Designing a nanobody against a YlbF family regulator

The target is a YlbF family regulator from a Clostridiales bacterium: MEIMQAAEQLGRAIKESELYRRFESAKSAYENDQTLMGYLGEYQADKKTLERAGQMEEVDTHLVDTLNERIDELYKLVTENPVYIEYVGAQEAVNRLMEEVNIKITHTITGRMPCSHGCADCASCHHEHE

The starting binder is a nanobody, numbered sequentially along its chain: QVQLQESGGGLVQAGGSLRLSCAASGHIVKLFIYGWFRQAPGKEREFVGAITWRDGRTSYADSVKDRFTISRDNAKNTVYLEMNNLKPEDTAVYYCAAASGFPLDASDPDEYEYWGQGTQVTVSS

Predicted starting complex, target first:
């Protein structure tokens, strides 16, 4: 099998996986959630206002405190939203899949398996297999 | 102007421990995520771990999981990287990074707005 053909088959398998479909669904849900997009827009506007306030000769500490309280509330509203949480989780799962794929490729080429932690089940944790 | 200052780097024997600190100052917008990255000579910058300010949730690269711990002191605007069971492979310049936004991928350096100058960690065999 040609190297580039194998790479294409791998890419197709990843794209068709349940894990990657979860990611695409989560991304779409996030990007189409009008409530979240509203919070993000308000957050960015408040952040810009706060940055300008900090550049003034005399910093209005009441304004700064008020805006930071609102920003903290918006951060909570976004980060506790199930749609955001699912998108972050799905991204993390894709990242782990890609790392596992890289580990598998490396092991197949070299006969070595990277040691991360908890080596009880990993015979190749020793540096002698460099 | 936002400044991140790493400290606590140095030379340590393999198997040893070291604690890095990152003190944040000058920010008028709250910083909601802090990350640790490292770069060894001739290698690309690598994610080490991150902590979210609000809930203290941490994430780690698999290569350091169970050996490294990230913690925060919100009153001091400081994050820590506790490194245990250090290996020569951990030798690198360690960078603190931070952002005020909503991280979708904490391991992506492009998610971070502010960076420290770095502190050298050298692990001898």
């Amino acid at each position: 099998m040609e190297i580039m053909q194998a790479a294409e088959q791998l890419g197709r398998a990843i794209k068709e996986s349940e894990l990657y479909r979860r990611f695409e669904s989560a991304k779409s849900a996030y990007e189409n959630d009008q409530t979240l997009m509203g919070y993000l827009g308000e957050y960015q506007a408040d952040k810009k206002t706060l940055e300008r306030a900090g550049q003034m000769e005399e910093v209005d500490t009441h304004l700064v405190d008020t805006l930071n309280e609102r920003i903290d509330e918006l951060y909570k509203l976004v980060t506790e939203n199930p749609v955001y949480i699912e998108y972050v989780g799905a991204q993390e799962a894709v990242n782990r899949l890609m790392e596992e794929v890289n580990i598998k490729i490396t092991h197949t080429i070299t006969g070595r398996m990277p040691c991360s932690h908890g080596c009880a089940d990993c015979a190749s944790c020793h540096h002698e297999h460099e | 102007q936002v400044q991140l200052q790493e400290s606590g780097g140095g030379l340590v024997q393999a198997g040893g421990s070291l604690r890095l600190s990152c003190a944040a100052s000058g920010h008028i917008v709250k910083l909601f995520i802090y990350g640790w990255f490292r770069q060894a000579p001739g290698k690309e910058r690598e994610f080490v771990g991150a902590i979210t300010w609000r809930d203290g949730r941490t994430s780690y690269a698999d290569s350091v999981k169970d050996r490294f711990t990230i913690s925060r002191d919100n009153a001091k605007n400081t994050v820590y990287l506790e490194m245990n069971n250090l290996k020569p492979e951990d030798t690198a310049v360690y960078y603190c990074a931070a952002a005020s936004g909503f991280p979708l991928d904490a391991s992506d350096p492009d998610e971070y707005e502010y960076w420290g100058q770095g502190t050298q960690v050298t692990v001898s065999s």

The site is mostly helical and rich in tyrosines. The binder's CDR1 lies against target residues including K47, L50 and I71, its CDR2 pairs R54 with target D72, and its CDR3 runs from target Y43 and K47 past Y84 to N95.

All structures and binding outcomes here are computational predictions, not experimental measurements. Each design makes one substitution in the parent sequence, meaning the best binder so far.

Does A106→Y in CDR3 bring about stronger predicted binding than the starting sequence has? No, the two about match. Binder A106 has no lasting contact with the target, whereas the tyrosine reaches target V88. Meanwhile binder I28 loses touch with target G54. The added nonpolar contact yields no net benefit, and alanine stays.

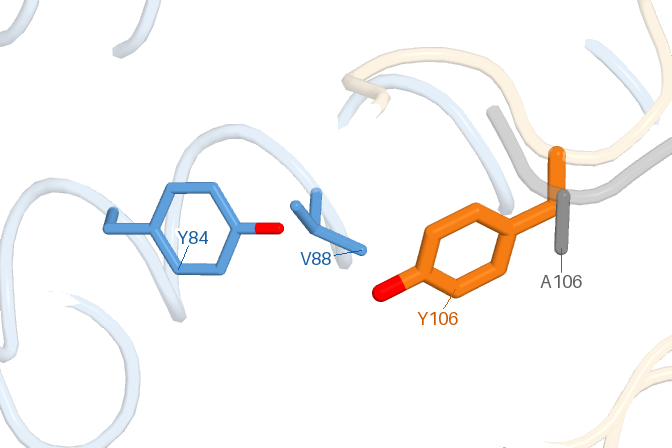
A106→Y near target Y84 and V88, with the old side chain gray, the new one orange and target residues blue. Here and below, any dashes link polar atoms that lie close in one sampled model; the discussion ignores those that don't recur across predictions.

Is the S107→R design predicted to bind better, worse or the same as the parent sequence? Better. Serine at this CDR3 position only grazes target N95. Arginine lies against N95 and forms salt bridges with target E92 and E99, though it also approaches the positively charged target R96. In the framework, binder D62 gains a salt bridge to R96 and a backbone hydrogen bond with E99. A long cation plausibly suits this largely acidic patch, and R107 joins the parent sequence.

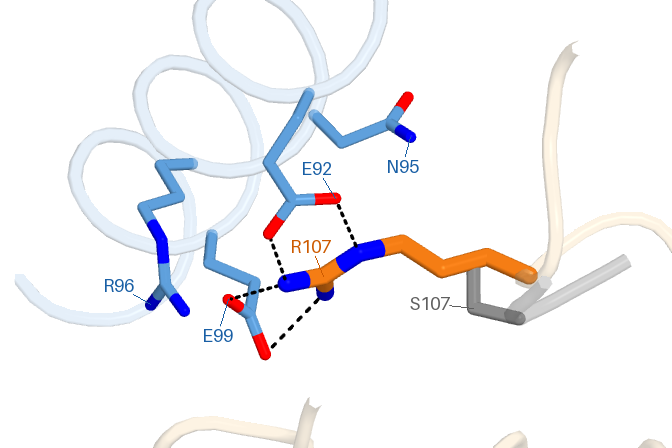
S107→R with target E92, N95, R96 and E99.

Would the P103→N design be expected to bind better or worse than the parent sequence? Far worse. The backbone of binder P103, in CDR3, hydrogen-bonds to target Y84, while asparagine keeps no stable contact. The binder settles differently, its F102 leaves Y84, and its D62 loses target R96 and E99. A more flexible, polar residue may fail to hold the loop in shape. Proline is kept.

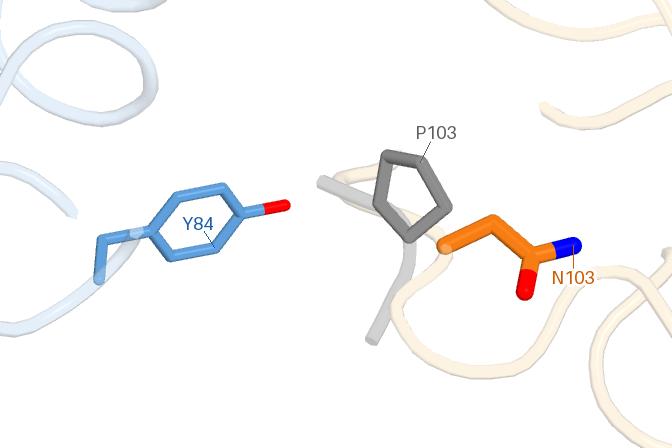
P103→N beside target Y84.

True or false: the D105→N design would outperform the parent sequence in predicted binding. False, they would about tie. In this CDR3 position, aspartate and asparagine both rest against target Q91 and hydrogen-bond to target N95. These partners are neutral amides, so the negative charge seems dispensable. The parent sequence retains D105.

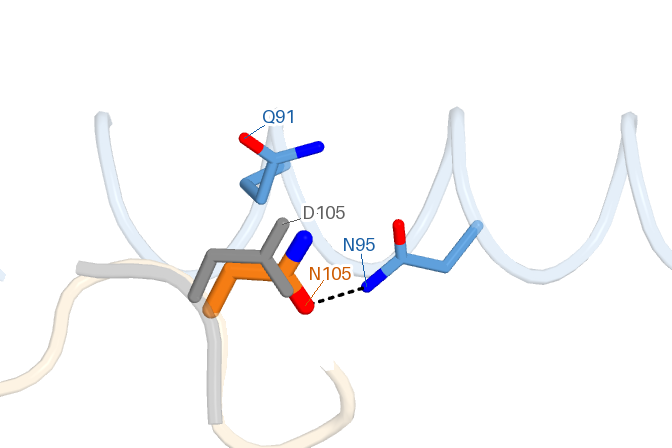
D105→N with target Q91 and N95.

Is L104→K good or bad news for predicted binding? Neither. Binder L104, in CDR3, sits among target Y30, Y84 and Y87, and lysine keeps Y30 and Y87 while giving up Y84. Its long hydrocarbon stem can probably stand in for much of leucine against the aromatic rings. The substitution is not adopted.

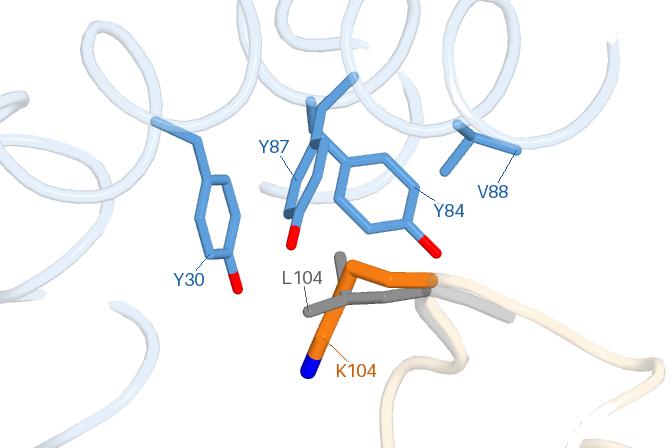
L104→K among target Y30, Y84, Y87 and V88.

Does F102→Y strengthen modelled binding over the parent sequence? No, it weakens greatly. Binder F102, in CDR3, nestles in a pocket formed by target L40, Y43, Y75, V78, T79 and Y84. With tyrosine, the binder cannot be placed reliably, so there are no new contacts to interpret. One possible reason is that the added hydroxyl would be buried without a suitable hydrogen-bonding partner. Phenylalanine stays.

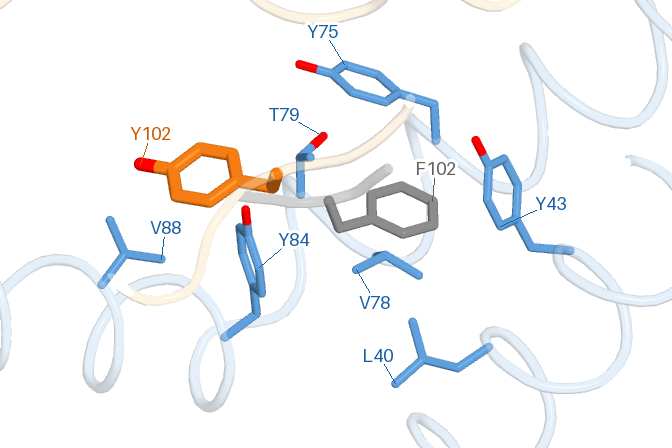
F102→Y, laid onto the earlier design's pose, with target L40, Y43, Y75, V78, T79 and Y84.

Is the L104→I design better, worse or the same as the parent sequence in predicted binding? Better. Isoleucine preserves leucine's contacts with target Y30, Y84 and Y87 and also reaches target Q91. Elsewhere, binder Y60 gains a backbone hydrogen bond with target R96. The side chains are equal in size, so the gain probably comes from shape, with isoleucine branching nearer the backbone. I104 is carried forward alongside R107.

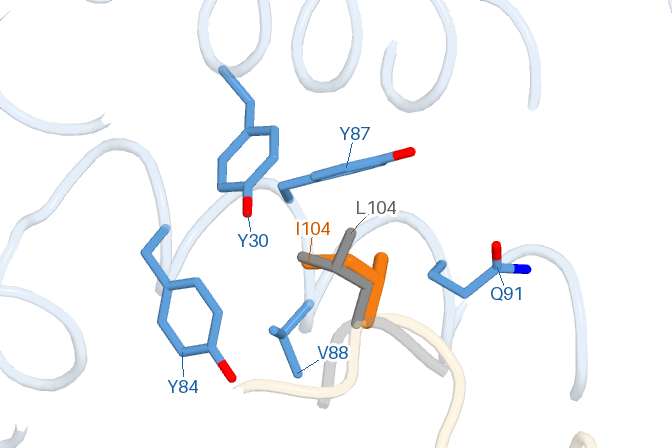
L104→I among target Y30, Y84, Y87, V88 and Q91.

Would the F102→W design bind better or worse than the parent sequence, as modelled? Neither, about the same. Tryptophan occupies the same pocket, trading target T79 for L74. Around it, binder I28 and K30 gain backbone hydrogen bonds with target N68, and binder S100 adds a hydrogen bond to target Y43. Contacts are lost between binder V29, F32 and Y60 and target E51, Y43 and R96, respectively.

The pocket thus appears to accept a larger ring system, which suggests that tyrosine's trouble lies in its hydroxyl rather than bulk alone. F102 remains in the parent sequence.

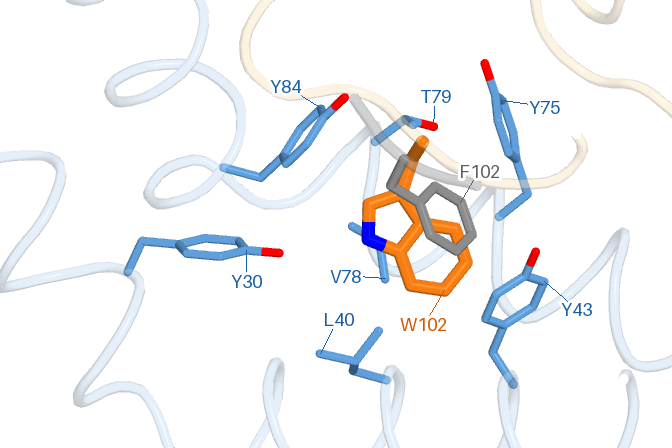
F102→W with target Y30, L40, Y43, Y75, V78, T79 and Y84.

True or false: the R107→T design is predicted to outperform the parent sequence. False, the two come out about level. Threonine merely brushes target N95, and the salt bridges to target E92 and E99 disappear, as do the bonds from binder Y60 and D62 to target R96 and E99. Relief from repulsion by R96 might offset some of this, but the contacts do not really explain the tie. Arginine is retained.

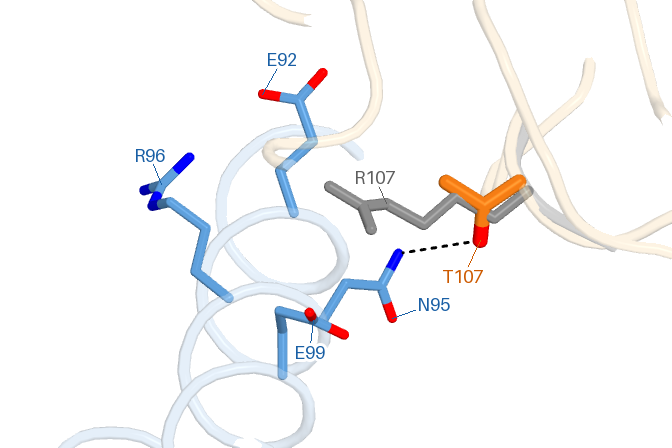
R107→T with target E92, N95, R96 and E99.

Is F102→S good or bad news for the binder's expected affinity? Very bad news. Phenylalanine spans the pocket from target L40 and Y43 to Y84, but with serine no dependable arrangement of the complex emerges. A small polar side chain would presumably leave those surfaces uncovered. The parent sequence is unchanged.

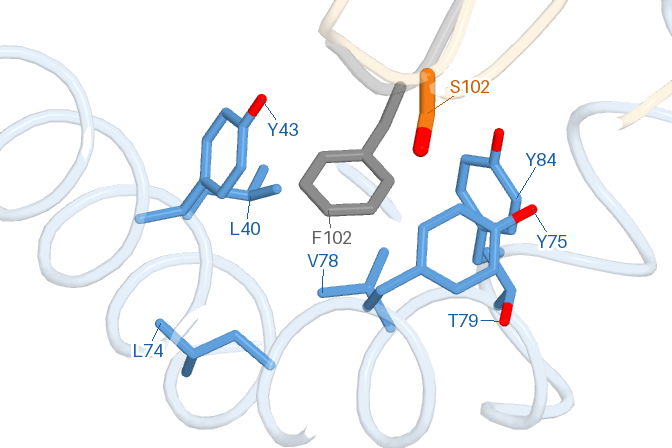
F102→S, laid onto the earlier design's pose, with target L40, Y43, L74, Y75, V78, T79 and Y84.

Does the reversion R107→S give stronger predicted binding than the parent sequence? No, it is about equal. Like threonine, serine hardly reaches target N95, forfeits the salt bridges to target E92 and E99, and costs binder Y60 and D62 their bonds to the target. Arginine is favored over serine when binder position 104 is leucine, yet shows no clear advantage with isoleucine there. Its benefit may depend on the rest of the loop, or be less firm than it first appears. R107 stays.

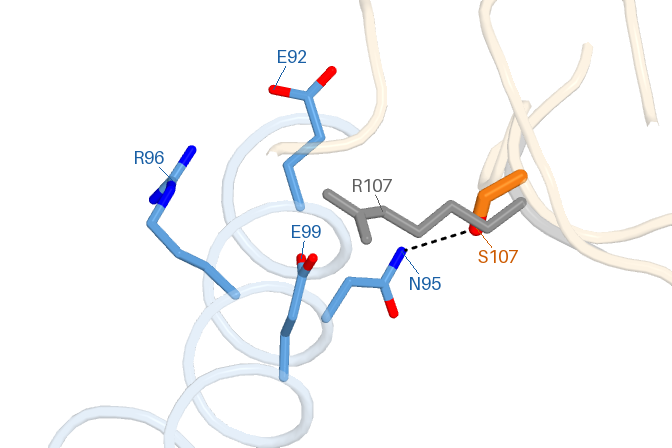
R107→S with target E92, N95, R96 and E99.

Is the P103→V design expected to be better, worse or the same as the parent sequence at binding? Better. Valine keeps proline's backbone hydrogen bond to target Y84, and binder Y60 loses its bond with target R96, so the contacts do not account for the gain. Valine and proline are both nonpolar and both restrict the backbone, which may be what asparagine lacks here. V103 joins I104 and R107 in the parent sequence.

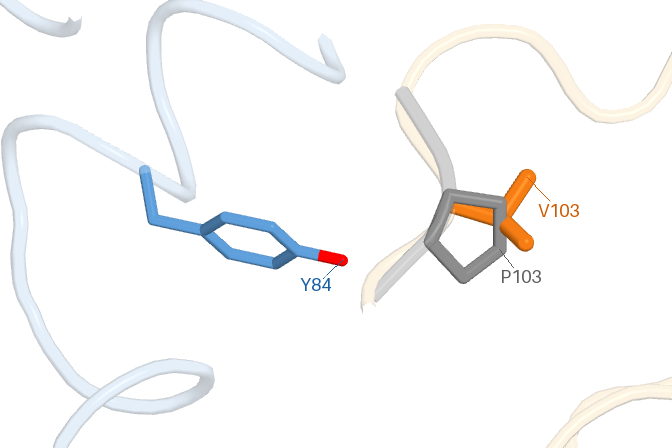
P103→V beside target Y84.

Would the F102→V design be predicted to bind better or worse than the parent sequence? Far worse. The binder moves to a different position, with valine meeting target F23 and V94 instead of the pocket lined by Y43, Y75 and Y84. Binder R54 also comes away from target Y75. Nonpolar character alone is apparently insufficient, and valine is probably too short to anchor the loop. F102 is kept.

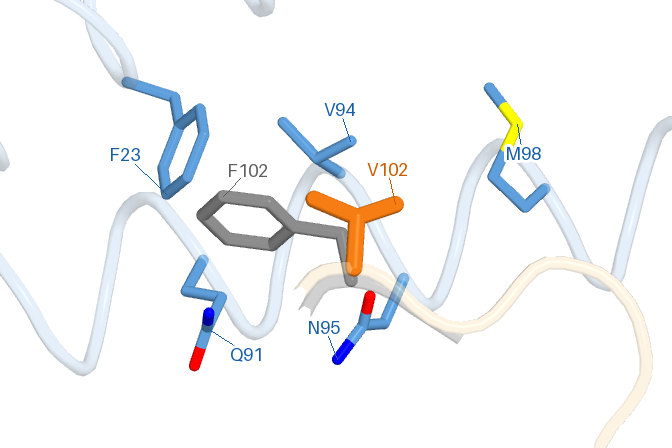
F102→V, with the old binder laid onto the new pose, near target F23, Q91, V94, N95 and M98.

True or false: the I104→Y design would surpass the parent sequence in computed binding. False, it would fall short. Tyrosine still touches target Y30, Y84 and Y87 and adds a hydrogen bond to Y30, but it loses isoleucine's contact with target Q91. Since leucine and lysine also lack that contact, its loss may be only part of the story. A broad, rigid ring may fit here less comfortably than an aliphatic chain. Isoleucine remains.

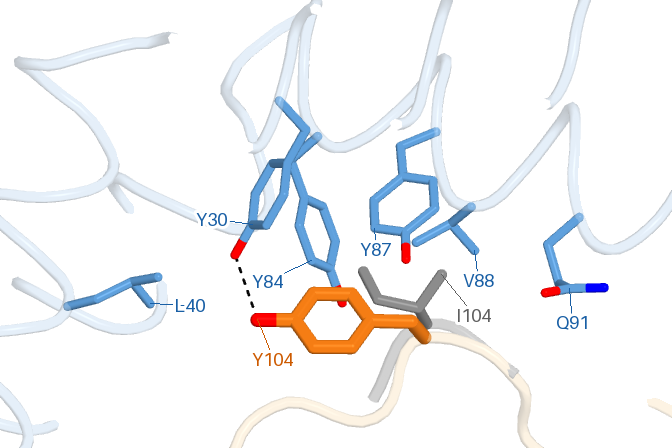
I104→Y among target Y30, L40, Y84, Y87, V88 and Q91.

Is G101→N good or bad news for modelled binding? Neither one. Binder G101, in CDR3, makes only glancing contact with target Y43, while asparagine hydrogen-bonds to target Q44 and K47. Such bonds may do little more than replace those made with water, or be offset by the loss of glycine's backbone freedom. The parent sequence keeps G101.

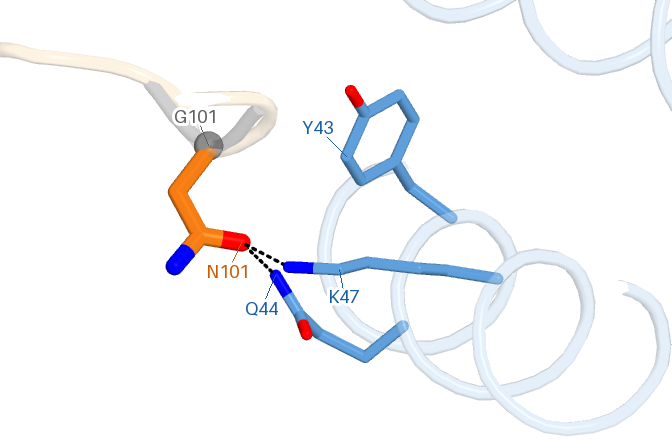
G101→N with target Y43, Q44 and K47.

Does D105→N strengthen predicted binding now that the parent sequence carries V103 and I104? No, it again about matches. Asparagine reproduces aspartate's contact with target Q91 and its hydrogen bond to target N95. In both backgrounds, a short polar group seems to serve whether or not it is charged. D105 stays.

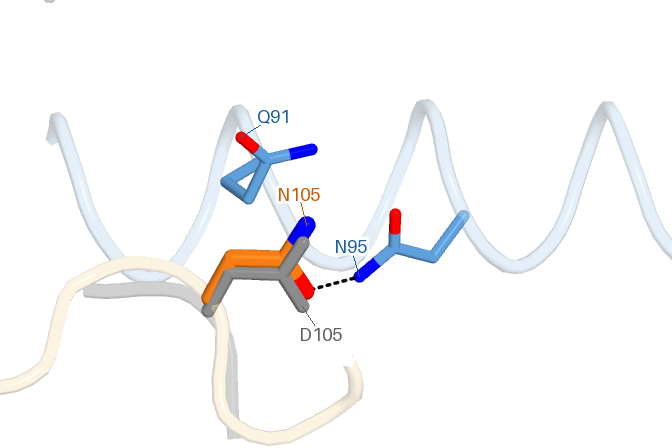
D105→N with target Q91 and N95.

The best design overall combines P103→V, L104→I and S107→R. It is predicted to bind far better than the starting nanobody, and its interface is modelled with confidence.

Its sequence is: QVQLQESGGGLVQAGGSLRLSCAASGHIVKLFIYGWFRQAPGKEREFVGAITWRDGRTSYADSVKDRFTISRDNAKNTVYLEMNNLKPEDTAVYYCAAASGFVIDARDPDEYEYWGQGTQVTVSS

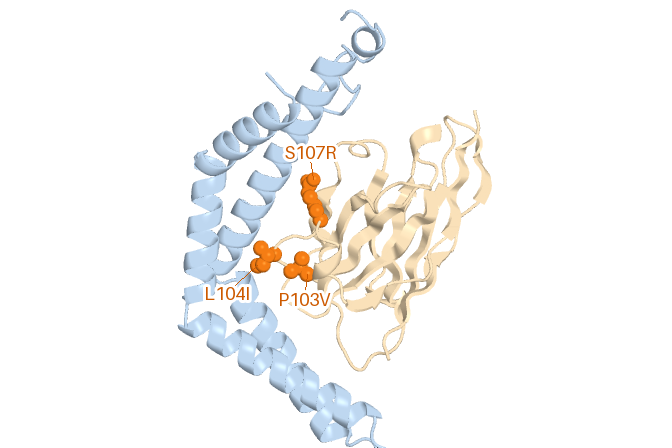
The whole final complex, with the target pale blue, the binder pale orange and the side chains that differ from the start as orange spheres.

Against this target, the predictions favor a CDR3 anchored by a large, mostly nonpolar aromatic residue at binder position 102, in the pocket of target L40, Y43, Y75, V78, T79 and Y84. Phenylalanine and tryptophan both serve. At binder 103 they favor valine over proline, with the backbone bonded to target Y84. At binder 104 they favor isoleucine, fitted against target Y30, Y84, Y87 and Q91.

The polar positions are more forgiving. Binder 105 takes aspartate or asparagine opposite target N95. Arginine at binder 107 pairs with target E92 and E99, although serine and threonine do about as well once I104 is present. The final model also has binder F32 against target Y43, I71 and Y75, and salt bridges from binder K30 and R54 to target D72 and from binder E113 to target K47, but no substitution tests these.

The predictions argue strongly against tyrosine, serine or valine at binder 102 and asparagine at 103, and more moderately against tyrosine at 104. Extra contacts from tyrosine at binder 106 or asparagine at 101 bring no predicted gain, so a close fit at positions 102 to 104 appears to matter more than adding contacts around them.